The target is a bacterial protein containing a CENP-V/GFA domain. The site lies mostly on its β-strands, where hydrophobic side chains sit among charged ones, and extends into the neighboring loops.

The target sequence: MLTPGRCQCGNISFILEWLPDPIAIPARACSCSFCATHAGVWTSCPSGKLQVRIRNPAQVRKHSFATETAQFHVCEGCGDVPLVTSQIEGQTFAVVNTHALQGIAPALLKHQSTSFDGESAEARMARRRQHWIAEVLISEDPL

The starting binder, a nanobody of 113 residues: DVQLVESGGGLVQPGGSLRLSCAASESTIGSDWMAWYRQGPGEQRELVAVILPGDIERYADSVKGRFTISRDNAKNMVYLLMSNLRPEDTAVYYCNRLFEEPWGQGTQVTVSS

In silico complex, binder last:
């Protein structure tokens, strides 16, 4: 299944290819104050492929928490957060915000609440290696 | 303001082939993410195929293995080669930069026996 996505202004856009095709798409709501403010509801497909285009990189702020294990890509033009990335042993892993997805039937979304309080850095990175999108290409337009 | 003009649609029998063309008014489409969309009767517009920089191609599952997107930067053209056409491929086909507006008139493809 091929799913396009974008922030509201289109500065950050992407194509997600699902492998396998999903019967149900996990929609993992994070309860932290940042995710609540930015409507952060995350999904991934470990064997999927994600291609990201950033039209104006100067309008993207990379936000991280004190652990600095993940970077939230915030569009400064519209305030949306379409994806989060993590670097693990030189490889980029990602999740995408379900609110950025285009053309997804609501019946496919399976909403979940998620908390990882108390998780060690090693456990967090192992979980991301297992569940996050492992094939990620980010292309920035020249400016 | 970039104009994109779709052409090459028509009536074909099931199993037939068509090549759609998209003429761009500007010469720099080779660095863009170019897409074909379609809209069937009473349906929402759906993404069919995308060509990315480096000529990376992505397809909706419904057309994978049957449709081929390509571009010719020297002619400022994007193509959609459609083969093994089915009645469910009947739609107005639109070419655009991914997520861009406005839409052109599109080109009608009708697959019927």
């Amino acid at each position: 299944m091929l799913t396009p996505g974008r922030c509201q202004c289109g500065n950050i856009s992407f194509i997600l290819e699902w492998l396998p095709d999903p019967i149900a798409i996990p929609a993992r709501a994070c309860s932290c104050s940042f995710c609540a403010t930015h409507a952060g509801v995350w999904t991934s497909c470990p064997s999927g492929k994600l291609q990201v285009r950033i039209r104006n990189p100067a309008q993207v702020r990379k936000h991280s928490f004190a652990t600095e294990t993940a970077q939230f890509h915030v569009c400064e033009g519209c305030g949306d957060v379409p994806l989060v990335t993590s670097q693990i042993e030189g490889q980029t892993f990602a999740v995408v915000n379900t609110h950025a997805l285009q053309g997804i039937a609501p019946a496919l979304l399976k909403h979940q609440s998620t908390s990882f309080d108390g998780e060690s850095a090693e456990a967090r990175m192992a979980r991301r290696r297992q569940h996050w999108i492992a094939e990620v290409l980010i292309s920035e337009d020249p400016l | 303001d970039v104009q994109l003009v779709e052409s090459g649609g028509g009536l074909v029998q099931p199993g037939g082939s068509l090549r759609l063309s998209c003429a761009a008014s500007e010469s720099t489409i080779g660095s863009d993410w170019m897409a074909w969309y379609r809209q069937g009767p009473g349906e929402q517009r759906e993404l069919v195929a995308v060509i990315l920089p480096g000529d990376i191609e992505r397809y909706a599952d419904s057309v994978k293995g049957r449709f081929t997107i390509s571009r010719d930067n020297a002619k400022n053209m994007v193509y959609l080669l459609m083969s093994n056409l089915r009645p469910e491929d009947t739609a107005v086909y639109y070419c655009n930069r991914l997520f861009e507006e406005p839409w052109g008139q599109g080109t009608q493809v009708t697959v019927s026996s």

Numbering is sequential along each chain, without an antibody scheme. All structures, and all verdicts on whether a mutation helps, hurts or leaves binding alone, are computed rather than measured.

In the starting model, the binder's W33 in CDR1 rests against target I15, Q51, V52 and R53. Framework residue L47 covers target L2 and P4, and L98 in CDR3 meets target I15. Salt bridges join binder D32 to target R53, binder R58 and K64 to target E17, and binder E100 to target R55. Each candidate is built on the best design so far, the incumbent, and compared with it. Mutations carry forward only when the candidate ranks higher.

The first candidate, R58Q in CDR2, ranks far lower. The arginine lies against target L2 and pairs with E17, though it is also near the target's positive K49. With glutamine, the binder has no reliable placement. A shorter, neutral, polar side chain may give up both the salt bridge and some packing.

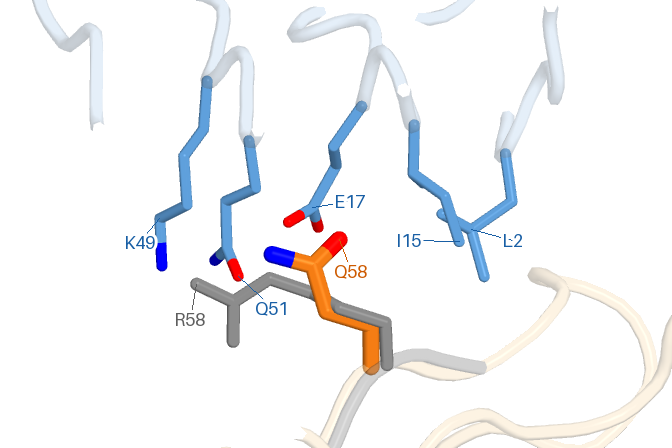
R58Q beside target L2, E17 and K49, with the old side chain in gray, the new one in orange and target residues in blue. These views use one predicted model apiece and draw its polar contacts as dashes; the text goes by what most predictions agree on, which may be fewer bonds.

Y59M, also in CDR2, is predicted to be tolerated, and the incumbent stays. Tyrosine and methionine both only graze target L2. Binder V50 picks up a contact with target I15, without any evident benefit.

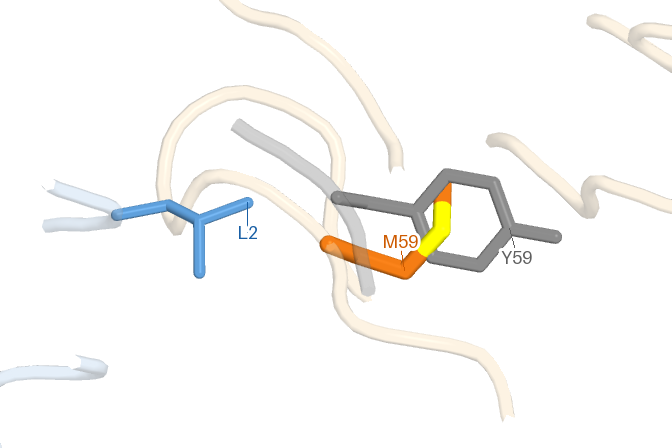
Y59M shown with target L2.

With D32L in CDR1, the binder is predicted to bind more weakly. Leucine cannot replace the aspartate's salt bridge to target R53, and the modelled complex becomes uncertain. Losing that charge pair is a likely cause.

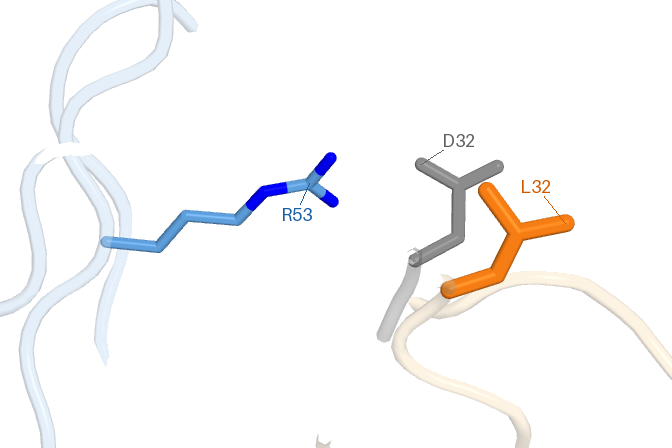
D32L and the target's R53.

Combining D32K and W33F makes the modelled interface deteriorate. Lysine puts a positive charge where the binder faced target R53, while phenylalanine offers a smaller ring to the patch around target I15 and V52. No dependable arrangement emerges, and either mutation could be responsible.

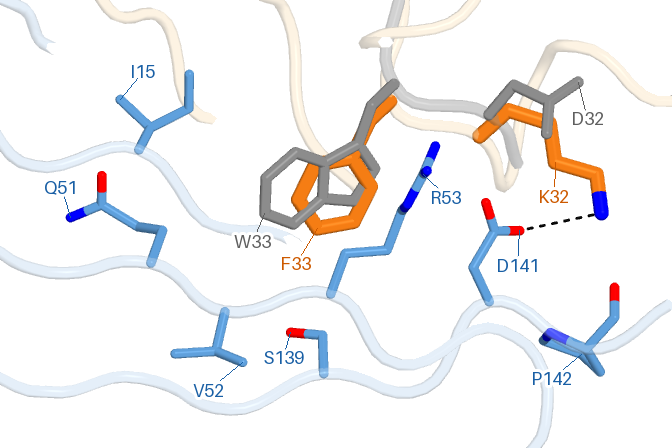
D32K and W33F with target residues including I15, Q51, V52 and R53.

Y59F ranks about level with the incumbent and is not kept. Removing the hydroxyl leaves the same glancing contact with target L2. Together with the methionine result, this suggests that position 59 contributes little to the interface.

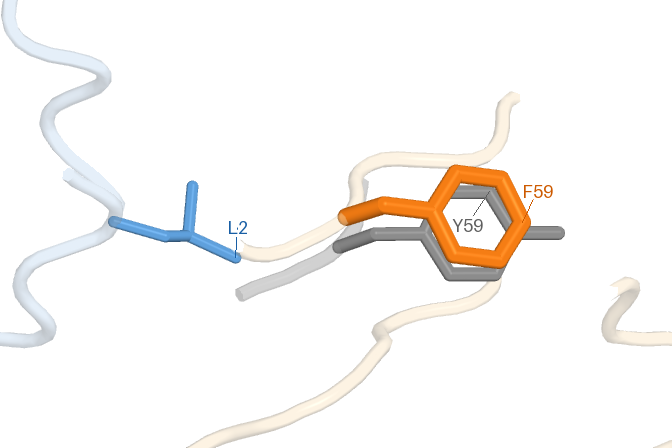
Y59F alongside target L2.

The D32V candidate is predicted to bind worse. The salt bridge to target R53 is again removed, and the binder's position is again unclear. Two hydrophobic side chains of different size fare alike, which points to the missing negative charge.

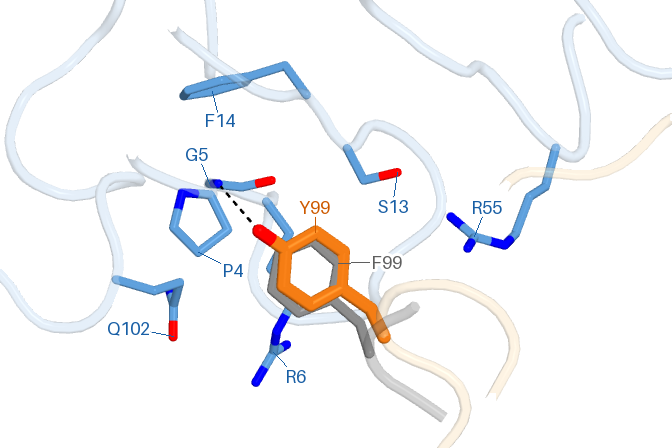
D32V shown with target R53.

L52V in CDR2 together with F99Y in CDR3 is predicted to be severely damaging. In the incumbent, L52 touches target Q51, and F99 lies across target P4, G5, R6, S13 and Q102. Valine shortens one side chain, and tyrosine adds a hydroxyl that needs room and a partner. The candidate cannot be placed with confidence, and the two effects cannot be separated.

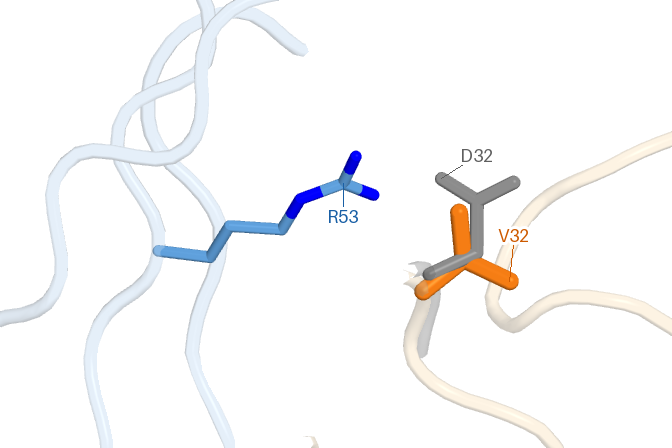
F99Y among target residues including P4, R6, S13 and Q102.

R58L paired with the CDR3 mutation E100P ranks higher and becomes the incumbent. L58 gives up the salt bridge to target E17 but contacts the hydrophobic L2 and I15, and it brings no positive charge near target K49. Binder V50 also gains contact with target I15. Proline loses the glutamate's salt bridge to target R55 and finds no consistent partner in this model, though it may restrict the loop's shape. The pair comes out ahead despite surrendering salt bridges, but neither mutation can take sole credit.

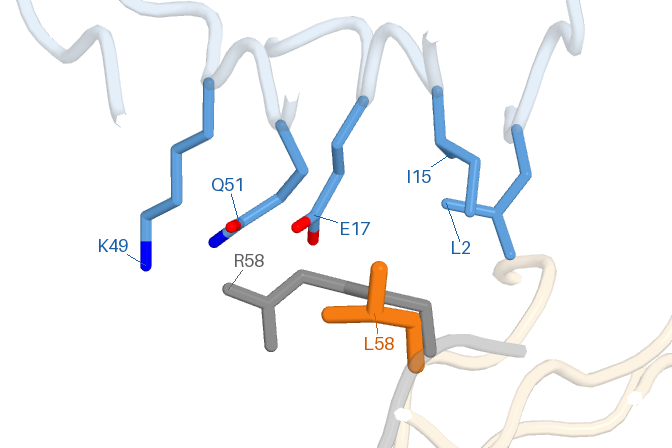
R58L with target L2, I15, E17, K49 and Q51.

With F99M, the modelled interface improves, and the mutation is carried forward. In the incumbent, which now has proline next door, F99 no longer holds a stable contact with the target. Methionine reaches target G10 and R55, and binder R97 gains a backbone hydrogen bond to that same arginine. A flexible side chain seems to suit the altered loop better than a rigid ring.

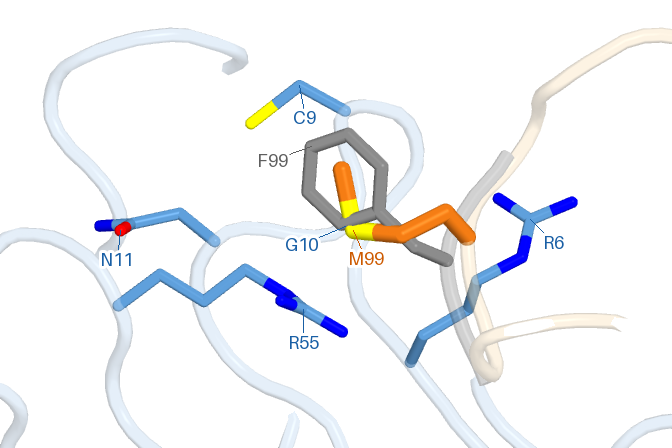
F99M near target R6, C9, G10, N11 and R55.

L58S is predicted to bind much more weakly. Serine is small and polar, a poor substitute for leucine against target L2 and I15, and the model no longer settles on a convincing complex. As with glutamine earlier, the position probably lacks enough nonpolar surface.

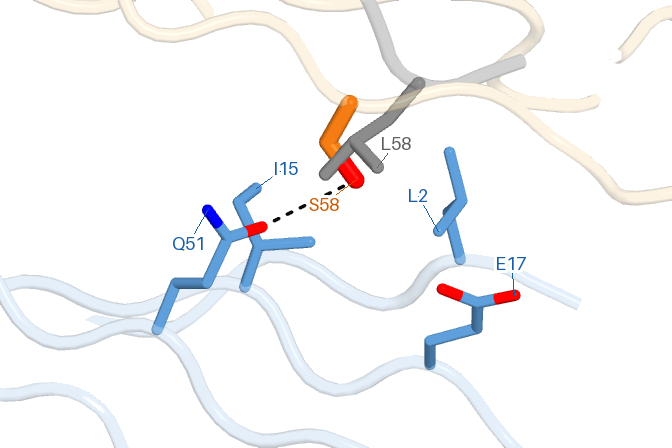
L58S beside target L2, I15, E17 and Q51.

The M99W candidate ranks lower. Tryptophan trades methionine's contacts with target G10 and R55 for P4, R6, S13 and Q102, much the surface that phenylalanine originally occupied. Binder P100, which touches target C9 in the incumbent, loses that contact. The bulky ring may draw CDR3 away from a more favorable position.

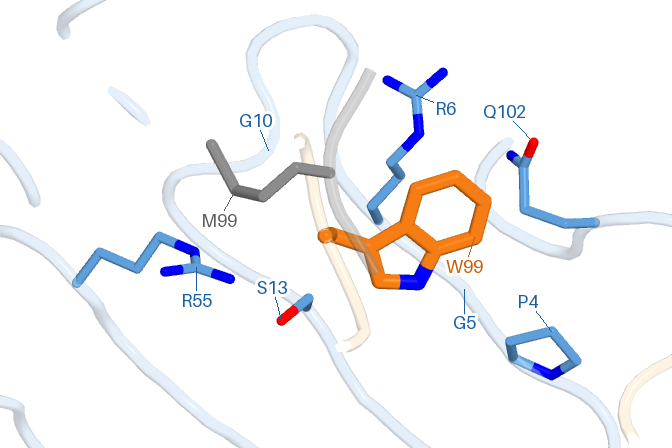
M99W with target residues including P4, R6, G10, S13, R55 and Q102.

L58I leaves predicted binding essentially unchanged, so leucine stays. Isoleucine keeps target L2 and touches E17 in place of I15. Elsewhere, binder A60 gains target L2, while binder W33 loses a contact with target F14. Position 58 appears to accept either branching pattern in a hydrophobic side chain of this size.

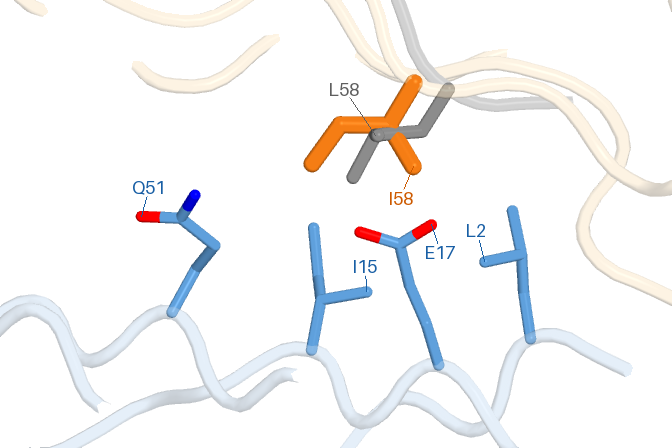
L58I and target L2, I15, E17 and Q51.

R97Q in CDR3 is predicted to be advantageous, giving a new incumbent. The arginine makes a backbone hydrogen bond to target R55, but also places two positive charges close together. Glutamine preserves the bond and removes the charge, so relief of repulsion is a plausible explanation. In addition, binder L58 gains contact with target E17, and binder D61 forms a hydrogen bond to the backbone of target M1.

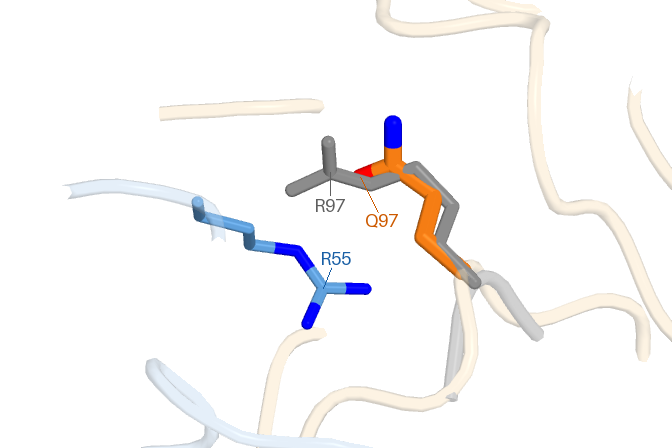
R97Q next to target R55.

When W33D and L58W are made together, the modelled interface deteriorates sharply. One removes the broad ring lying on target I15, Q51, V52 and R53, and the other puts a much larger side chain where leucine meets target L2 and E17. Lost packing and crowding are both possible, but there is no trustworthy structure, and this candidate alone cannot distinguish them.

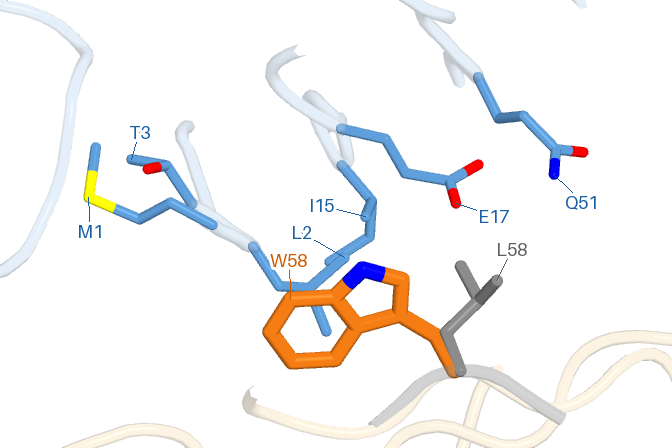
L58W, with the variant laid onto the earlier design's pose, near target residues including L2, I15 and E17.

P100Q ranks far below the incumbent. Proline sits against target R6 and C9, whereas glutamine contacts target R55. The neighboring binder M99 shifts from target G10 and R55 to P4 and Q102, and binder L58 loses target E17. Proline therefore seems to matter both for its own packing and for holding CDR3 in shape.

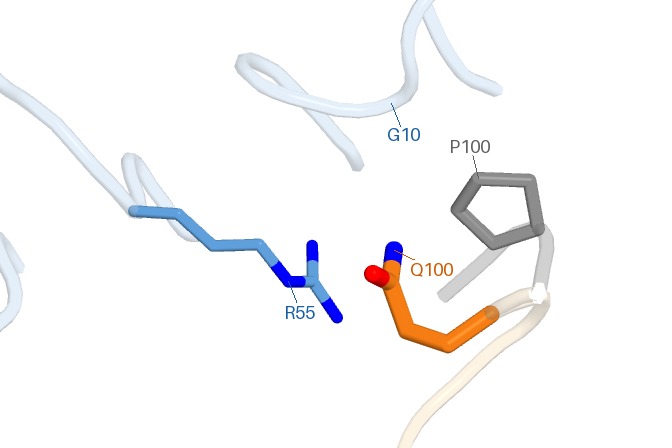
P100Q, with the old binder laid onto the new pose, beside target G10 and R55.

On its own, W33D is predicted to bind far worse. Aspartate forms salt bridges with target R53 and R55, and binder K64 gains one with target E17. However, the tryptophan's packing is gone, along with the hydrogen bonds from binder D61 and Q97 and the contact between binder L58 and target E17. D61 also ends up near that negatively charged glutamate. New charge pairs apparently cannot make up for the large aromatic surface. This mutation could account for the earlier result with L58W, leaving tryptophan at 58 unresolved.

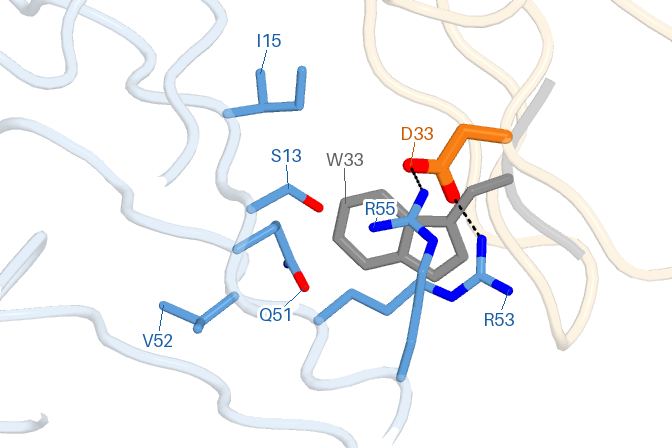
W33D among target S13, I15, Q51, V52, R53 and R55.

The CDR3 pair L98Q and P100L is predicted to be highly damaging. Position 98 leaves target I15 for R55, and leucine at 100 keeps target R6 but misses C9. Binder S31, W33 and M99 gain contacts, yet L58 comes away from target L2 and E17, and binder D61 loses its bond to target M1. The binder may be shifting across the site, through lost hydrophobic packing, a looser loop or both.

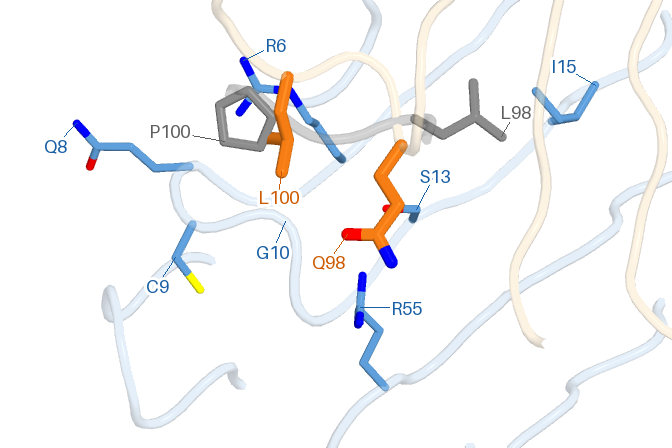
L98Q and P100L with target residues including R6, C9, I15 and R55.

V50I in CDR2 with Q97S ranks about the same, and neither is adopted. Isoleucine, like valine, only brushes target L2 and I15. Serine retains the hydrogen bond to target R55, as is reasonable for a bond made by the backbone. Binder L98 moves from target I15 to S13, and binder D61 loses its bond to target M1, with no clear net effect.

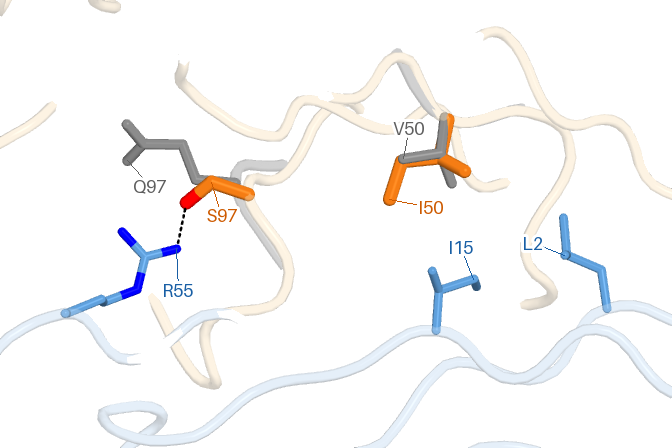
V50I and Q97S with target L2, I15 and R55.

The best design overall carries R58L, R97Q, F99M and E100P. It ranks far higher than the starting nanobody, and its interface is predicted with confidence.

Its sequence: DVQLVESGGGLVQPGGSLRLSCAASESTIGSDWMAWYRQGPGEQRELVAVILPGDIELYADSVKGRFTISRDNAKNMVYLLMSNLRPEDTAVYYCNQLMPEPWGQGTQVTVSS

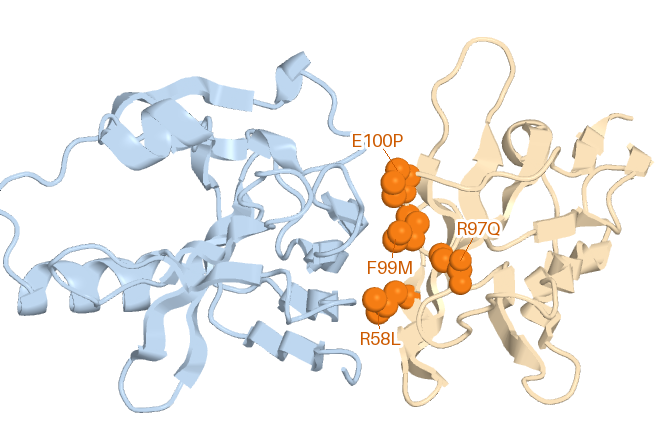
The whole final complex, with the target in pale blue, the binder in pale orange and side chains that differ from the start as orange spheres.

Against this target, the predictions favor a binder that covers the hydrophobic surface around target L2, P4 and I15. On the binder, that means tryptophan at 33 and a medium-sized hydrophobic residue, leucine or isoleucine, at 58. Binder L47 and L98 complete the patch, although neither is tested alone. In CDR3, the models prefer proline at 100 against target R6 and C9, flexible methionine at 99 against target G10 and R55, and a neutral residue at 97 whose backbone can bond to target R55. Aspartate at binder position 32 is worth retaining on the evidence of the early candidates, even though its salt bridge is not among the final contacts. Position 59 appears more forgiving.

The changes to avoid, by these predictions, are serine or glutamine at 58, hydrophobic replacements at 32, a bulky ring at 99 beside the proline, loss of that proline, and a positive charge at 97. The models also strongly disfavor trading the tryptophan at 33 for an acidic residue, even when the exchange creates salt bridges.